Designing a minibinder against an Asgard flavodoxin-like protein

The site on this flavodoxin-like domain-containing protein from the Asgard group posed a mixed chemical problem: its loops exposed leucines and methionines close to charged arginines. A binder had to meet both greasy and water-loving side chains across one surface.

Target sequence: MKRALVLYHSLFGNTKTVAMSLARGIEELGIEVDCMSIGEVDINEIPKHDLIAIGSPTHMIRPSKEMKEFLNQLRNIELRGLFGFSFDTRNESRMNKRSLLVLENSAARSIEGMMKRLKMKIIKPRVSSIVHGREGPLDIGAEEKFHQIGREIGTILTN

Starting 83-residue minibinder: GKSVKVTSNEEGNDFFDELEEKLNEYVEAHPDFTPEEIIDLVKEALESNGIKLIEKSYTDKEVLLKFLYDDGEILKLKIEFLD

Predicted complex (target, then binder):
């Protein structure tokens, strides 16, 4: 039986909400799913999963400080060949619309980069969810979007 | 043609690899670019994310920038102009 682990750091609940929607979608394909905060995970349990999904809020082009520290700990764990998926929650910056340089300001990019350095297999391209204001709410449809992504991941895992 | 190389003191953030790619697109399209133009482009990209420019210097060979995050950490960027 395939196992998935969905890990998140969340300050205001938005990243947790989309993480739970993702986990629900994966679980609907009959996959055993653990969904928890990075502060609650036992590092030794991570390699026992077939898929590791990791999500963080974006702060100034970075994952949260807590997520950054967690990602550094992953360097000491053998994750080669496991599937990876990364996601974030972030605000849409109006200043980027006026810049001649259009750059992605996403914590998920950093998380995906770490997964690639650890030789994980990226199961789907990283995803961002928009948060309105500092604390929310999530953009309309975000939970359904992540639920559907979870079903797609579960379908890949069961083939 | 001319190209640039971006080096940062921040590991694990591919944002700076994308910055290098975009700056190379710019200098290829604008061979008469100036260091001041490069500084302004990078400043706008980072300050639009709340990361403030606090120090800049340049020569005809390179630009050196320091930016400040809201937690007090310093981002150091070097942008080298290559032939």
């Amino acid at each position: 039986m395939k196992r998935a682990l969905v890990l998140y750091h969340s300050l205001f609940g938005n990243t947790k909400t989309v993480a739970m929607s993702l986990a629900r979608g994966i679980e609907e394909l009959g996959i055993e799913v653990d969904c928890m905060s990075i502060g609650e995970v036992d590092i030794n349990e991570i390699p026992k999963h077939d898929l590791i999904a990791i999500g963080s809020p974006t702060h100034m082009i970075r994952p949260s400080k807590e997520m950054k520290e967690f990602l550094n700990q992953l360097r000491n764990i053998e994750l080669r060949g496991l599937f990876g998926f990364s996601f974030d929650t972030r605000n849409e910056s109006r200043m980027n619309k006026r810049s001649l340089l259009v750059l992605e300001n996403s914590a998920a990019r950093s998380i995906e980069g770490m997964m690639k350095r650890l030789k994980m297999k990226i199961i789907k391209p990283r995803v961002s969810s928009i948060v309105h204001g500092r604390e929310g709410p999530l953009d309309i449809g975000a939970e359904e979007k992540f639920h559907q992504i979870g079903r797609e991941i579960g379908t890949i895992l069961t083939n | 043609g001319k190209s640039v190389k971006v080096t940062s003191n921040e590991e694990g953030n591919d944002f700076f690899d994308e910055l290098e790619e975009k700056l190379n697109e710019y200098v290829e399209a604008h061979p008469d670019f100036t260091p001041e133009e490069i500084i302004d482009l990078v400043k706008e990209a980072l300050e639009s994310n709340g990361i403030k420019l606090i120090e800049k210097s340049y020569t005809d060979k390179e630009v050196l920038l320091k930016f400040l995050y809201d937690d007090g950490e310093i981002l150091k960027l070097k942008i080298e102009f290559l032939d």

All structures and outcomes here were computed, with each design judged by its predicted interface rather than by experiment. Substitutions were made on the template, meaning the best design so far, and were carried forward only when they improved on it.

The first design combined N13I and I51W, both in binder loops, and underperformed in silico. N13 had only grazed the target, whereas I51 had rested against target M60 and I61. The variant could not be placed reliably, and neither substitution could be blamed alone.

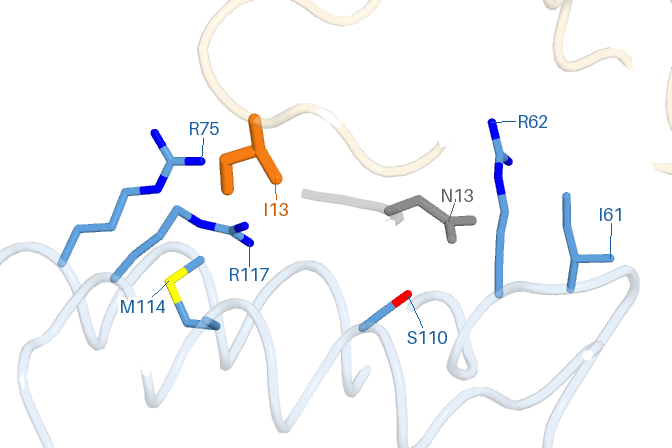
N13I laid onto the earlier pose near target I61, R62 and S110, with the old side chain gray, the new one orange and target residues blue. Each close-up shows one of several predicted models, with close polar atoms joined by dashes; only those that persist from model to model count as bonds in the text.

V27I, in helix 1, left the modelled interface about as good as before. Neither valine nor the slightly larger isoleucine made steady contact with the target, so the extra carbon probably had little to act on.

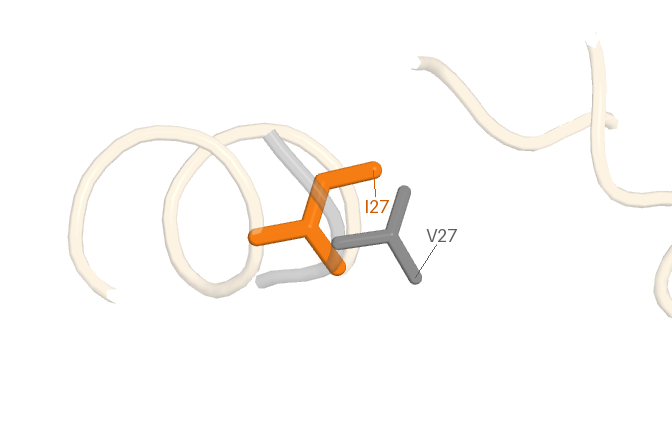
V27I, with no target residue near enough to draw.

The loop substitutions G50V and D70I were together predicted to diminish binding. G50 had brushed target M60, while D70 had hydrogen-bonded to target H59. An isoleucine side chain cannot make that bond, but no dependable pose emerged to show what happened.

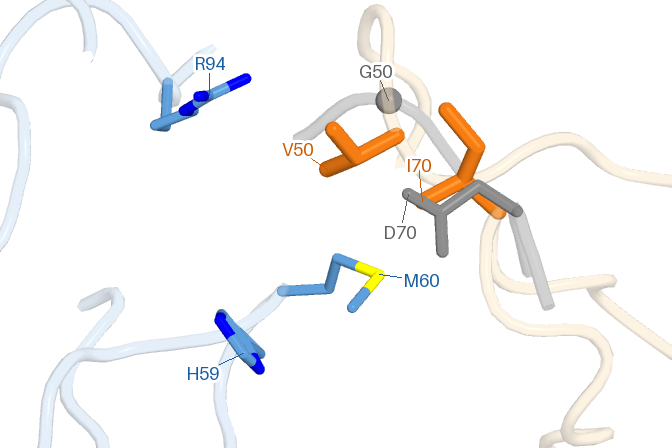
G50V and D70I with target H59, M60 and R94.

I51K was disfavored by the calculation. The loop isoleucine had lain against target M60 and I61, and the lysine variant's placement was uncertain. Since the tryptophan design also fell short, this spot may prefer a modestly sized hydrophobic side chain.

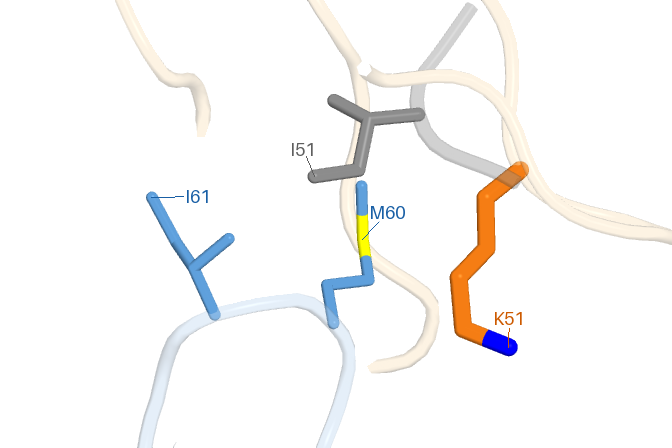
I51K with target M60 and I61.

With the loop substitution G12F, the modelled interface improved. Glycine had scarcely reached target R117, whereas phenylalanine packed against target M114. The added nonpolar contact plausibly outweighed the lost salt bridge between binder E10 and target R62. This design became the template.

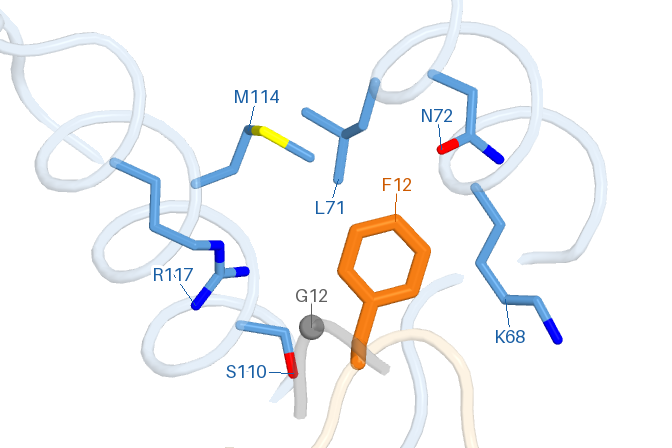
G12F with target S110, M114 and R117 among its neighbors.

Next came F15Y and H30N, both in loops, which were predicted to boost binding greatly. F15 had touched target I61, L103, E104 and R109; in a shifted pose, Y15 met target R62, P63, K68 and S110. Binder F12 moved from target M114 to R62, binder E11 gained a backbone hydrogen bond to that arginine, and binder D14 formed a salt bridge with target R75.

Tyrosine's hydroxyl may suit these more polar surroundings. Position 30 made no steady contact before or after, although neither substitution was tested alone. Both joined G12F in the new template.

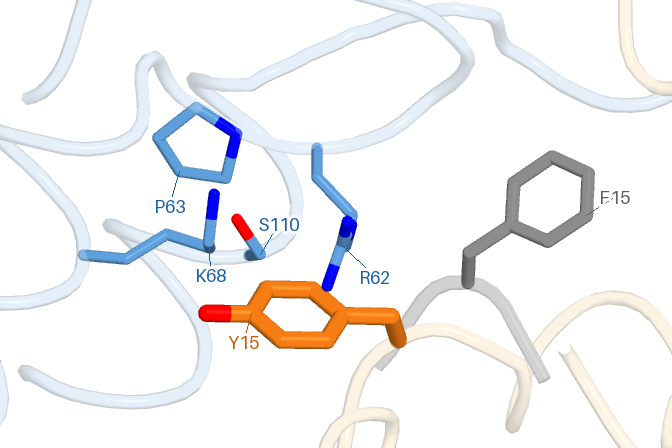
F15Y with target R62, P63, K68 and S110, the old binder laid onto the new pose.

Y69R, in strand 3, was expected to hurt badly. The tyrosine had hydrogen-bonded to the backbone of target M60 and leaned on M60 and R62. No trustworthy arrangement was found for the variant, so repulsion from target R62 remained only a possibility.

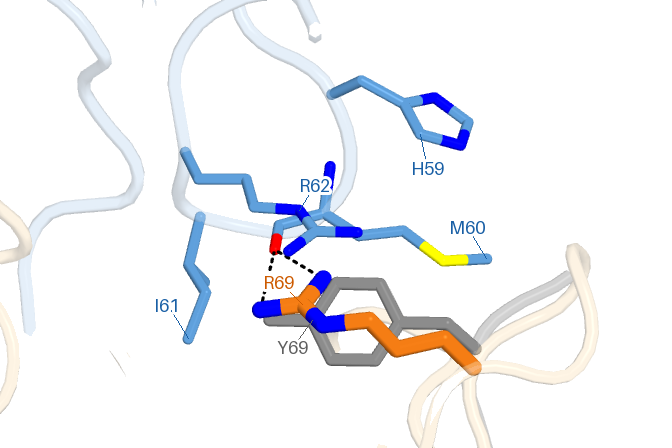
Y69R with target H59, M60, I61 and R62.

The loop substitution D70N underperformed in silico. Asparagine kept the contact with target M60 but lost the hydrogen bond to target H59, and binder E11 lost its bond to target R62. The two side chains are similar in shape, suggesting that the carboxylate itself mattered.

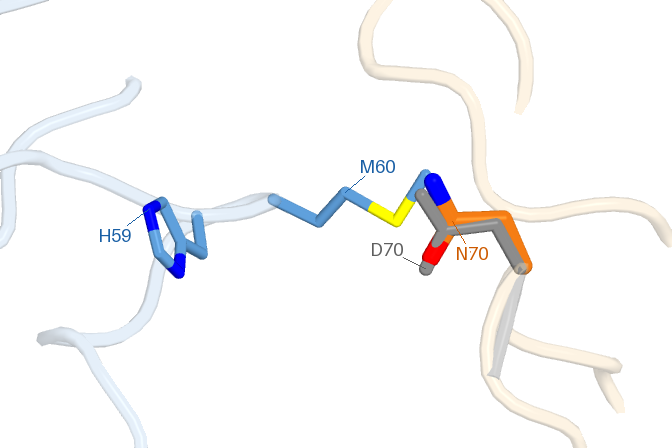
D70N with target H59 and M60.

With Y69Q, the modelled interface deteriorated sharply. Glutamine touched target H59 but gave up tyrosine's backbone hydrogen bond and its packing against target M60 and R62. As a neutral replacement also fared poorly, losing the tyrosine seemed a better explanation than arginine's charge alone.

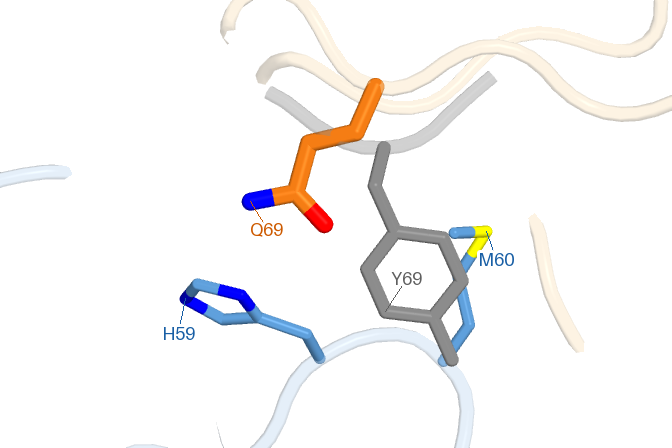
Y69Q with target H59 and M60, the old binder laid onto the new pose.

The calculation strongly disfavored A45L, in helix 2. Alanine had touched target L103, and leucine reached target M95 and L101 as well. Elsewhere, however, binder E11, D14 and E18 each lost a contact. The extra bulk may have disturbed the wider fit despite adding local packing.

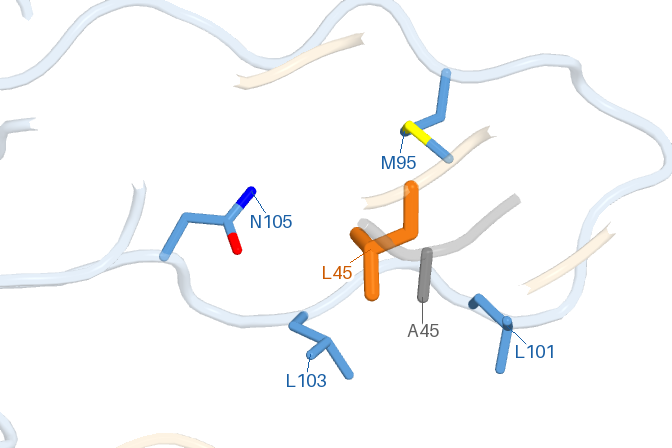
A45L with target M95, L101, L103 and N105.

E18R in helix 1, paired with E47Q in helix 2, was predicted to diminish binding greatly. E18 had formed a salt bridge with target R109; arginine put a like charge there, and the pose shifted. Position 47 had no steady contact, making the charge reversal the likelier cause.

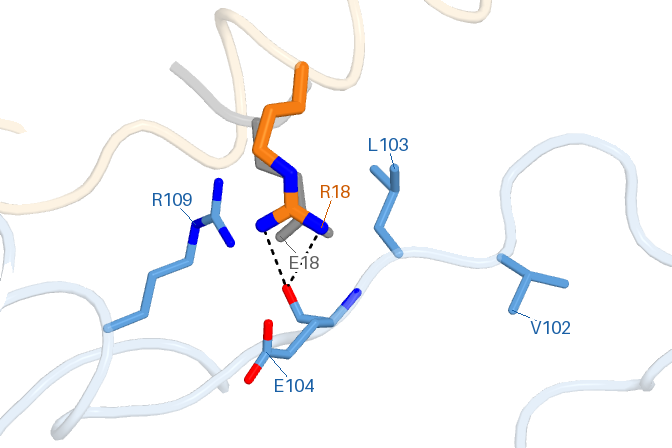
E18R with target V102, L103, E104 and R109.

E18T alone underperformed by a wide margin in silico. Threonine still touched target L103 but lost the salt bridge to target R109 and the hydrogen bond to the backbone of target E104, and the binder moved. Removing glutamate was apparently costly even without introducing repulsion.

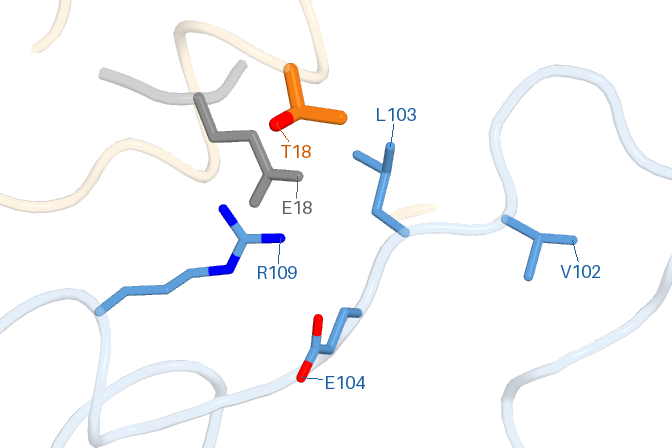
E18T with target V102, L103, E104 and R109.

L19E, in helix 1, was expected to hurt considerably. Like leucine, glutamate contacted target L101 and L103, and it added a salt bridge to target R109 in an altered pose. That pairing probably could not repay the cost of drawing a charge out of water and against leucines.

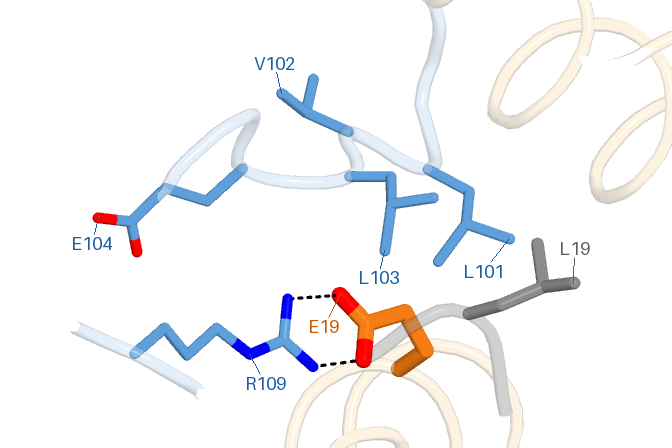
L19E with target L101, L103 and R109.

Combining Y69P and D70E made the modelled interface deteriorate severely. Both residues still touched target M60, but the hydrogen bonds to its backbone and to target H59 disappeared. Proline suits strands poorly and glutamate reaches farther than aspartate, so either could have contributed.

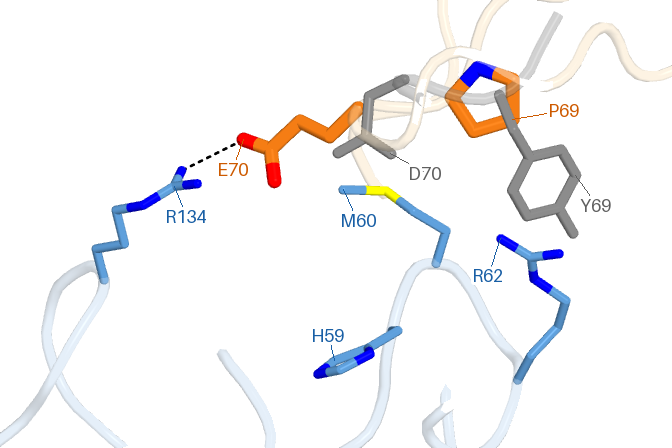
Y69P and D70E with target H59, M60 and R62.

Y15E in the loop and L23I in helix 1 were heavily disfavored by the calculation. Glutamate hydrogen-bonded to target S110 but lacked the ring's contacts with target P63 and K68. Isoleucine only skimmed target L101, where leucine had packed. The two losses could not be separated.

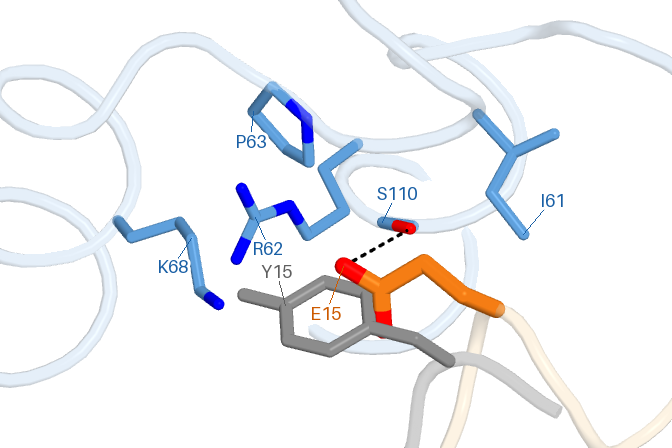
Y15E with target I61, R62, P63, K68 and S110.

D14N in the loop, together with E18K, was predicted to diminish binding substantially. N14 touched target R109 but lacked aspartate's salt bridges to target R75 and R117, while K18 kept only the contact with target L103. Removing both acids likely spoiled the match to this arginine-rich surface.

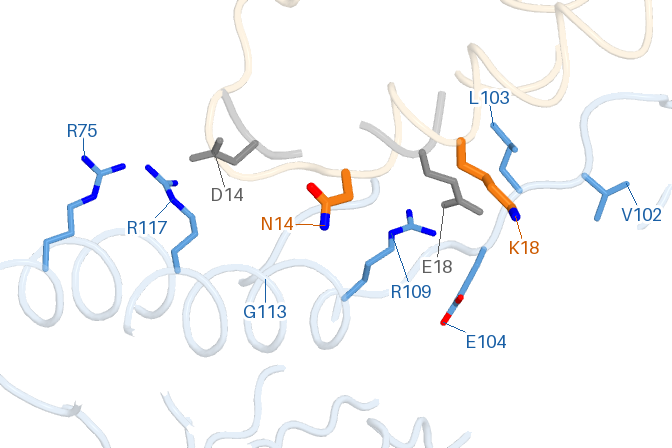
D14N and E18K with target R75, L103, R109 and R117.

A design with F12W in the loop and S48Q in helix 2 underperformed in silico. The larger ring lay against target S110 and M114 instead of R62, and position 48 traded packing against target M95 for a hydrogen bond to S99. Binder E11, D14 and Y69 lost polar contacts, which may have outweighed the gains.

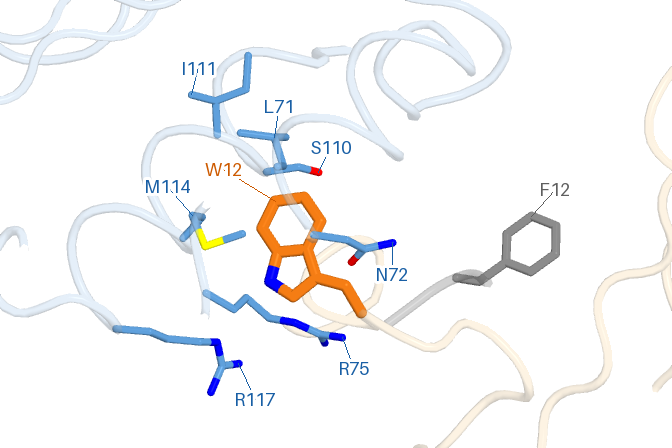
F12W with target S110, M114 and R117, the old binder laid onto the new pose.

With L23D, in helix 1, the modelled interface deteriorated markedly. Aspartate still met target L101, but the pose shifted and binder D14 lost its salt bridges to target R75 and R117. As at position 19, a carboxylate seemed a poor partner for leucine.

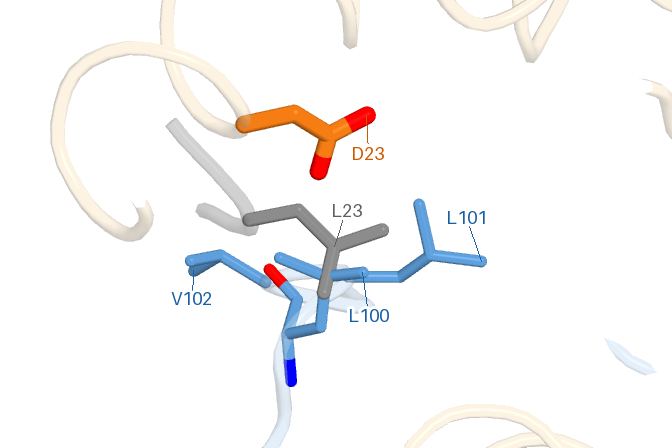
L23D with target L100, L101 and V102.

The best design overall carried G12F, F15Y and H30N. It far outperformed the start in silico, and its interface was predicted with confidence.

Final sequence: GKSVKVTSNEEFNDYFDELEEKLNEYVEANPDFTPEEIIDLVKEALESNGIKLIEKSYTDKEVLLKFLYDDGEILKLKIEFLD

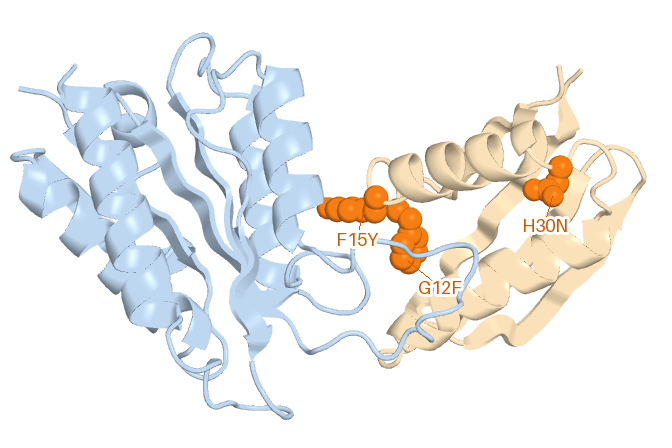
The final complex, with the target pale blue, the binder pale orange and the side chains changed by G12F, F15Y and H30N as orange spheres.

The predictions favored a binder that matched each part of the site separately. Target L101 and L103 were best met by leucines at binder positions 19 and 23 and a small alanine at 45. The target's arginines called for acids, with binder D14 facing R75 and R117 and binder E18 facing R109. Along the target loop from H59 to P63, the preferred binder residues were aromatic F12 and Y15, hydrophobic I51, and hydrogen-bonding Y69 and D70, although the evidence for D14 and Y15 came only from paired substitutions.

The calculations argued against charge at binder positions 19, 23 and 51, bulk at 45, and replacing E18, Y69 or D70. They also discouraged judging a substitution by one new contact, since several designs gained an interaction locally while losing others across the interface.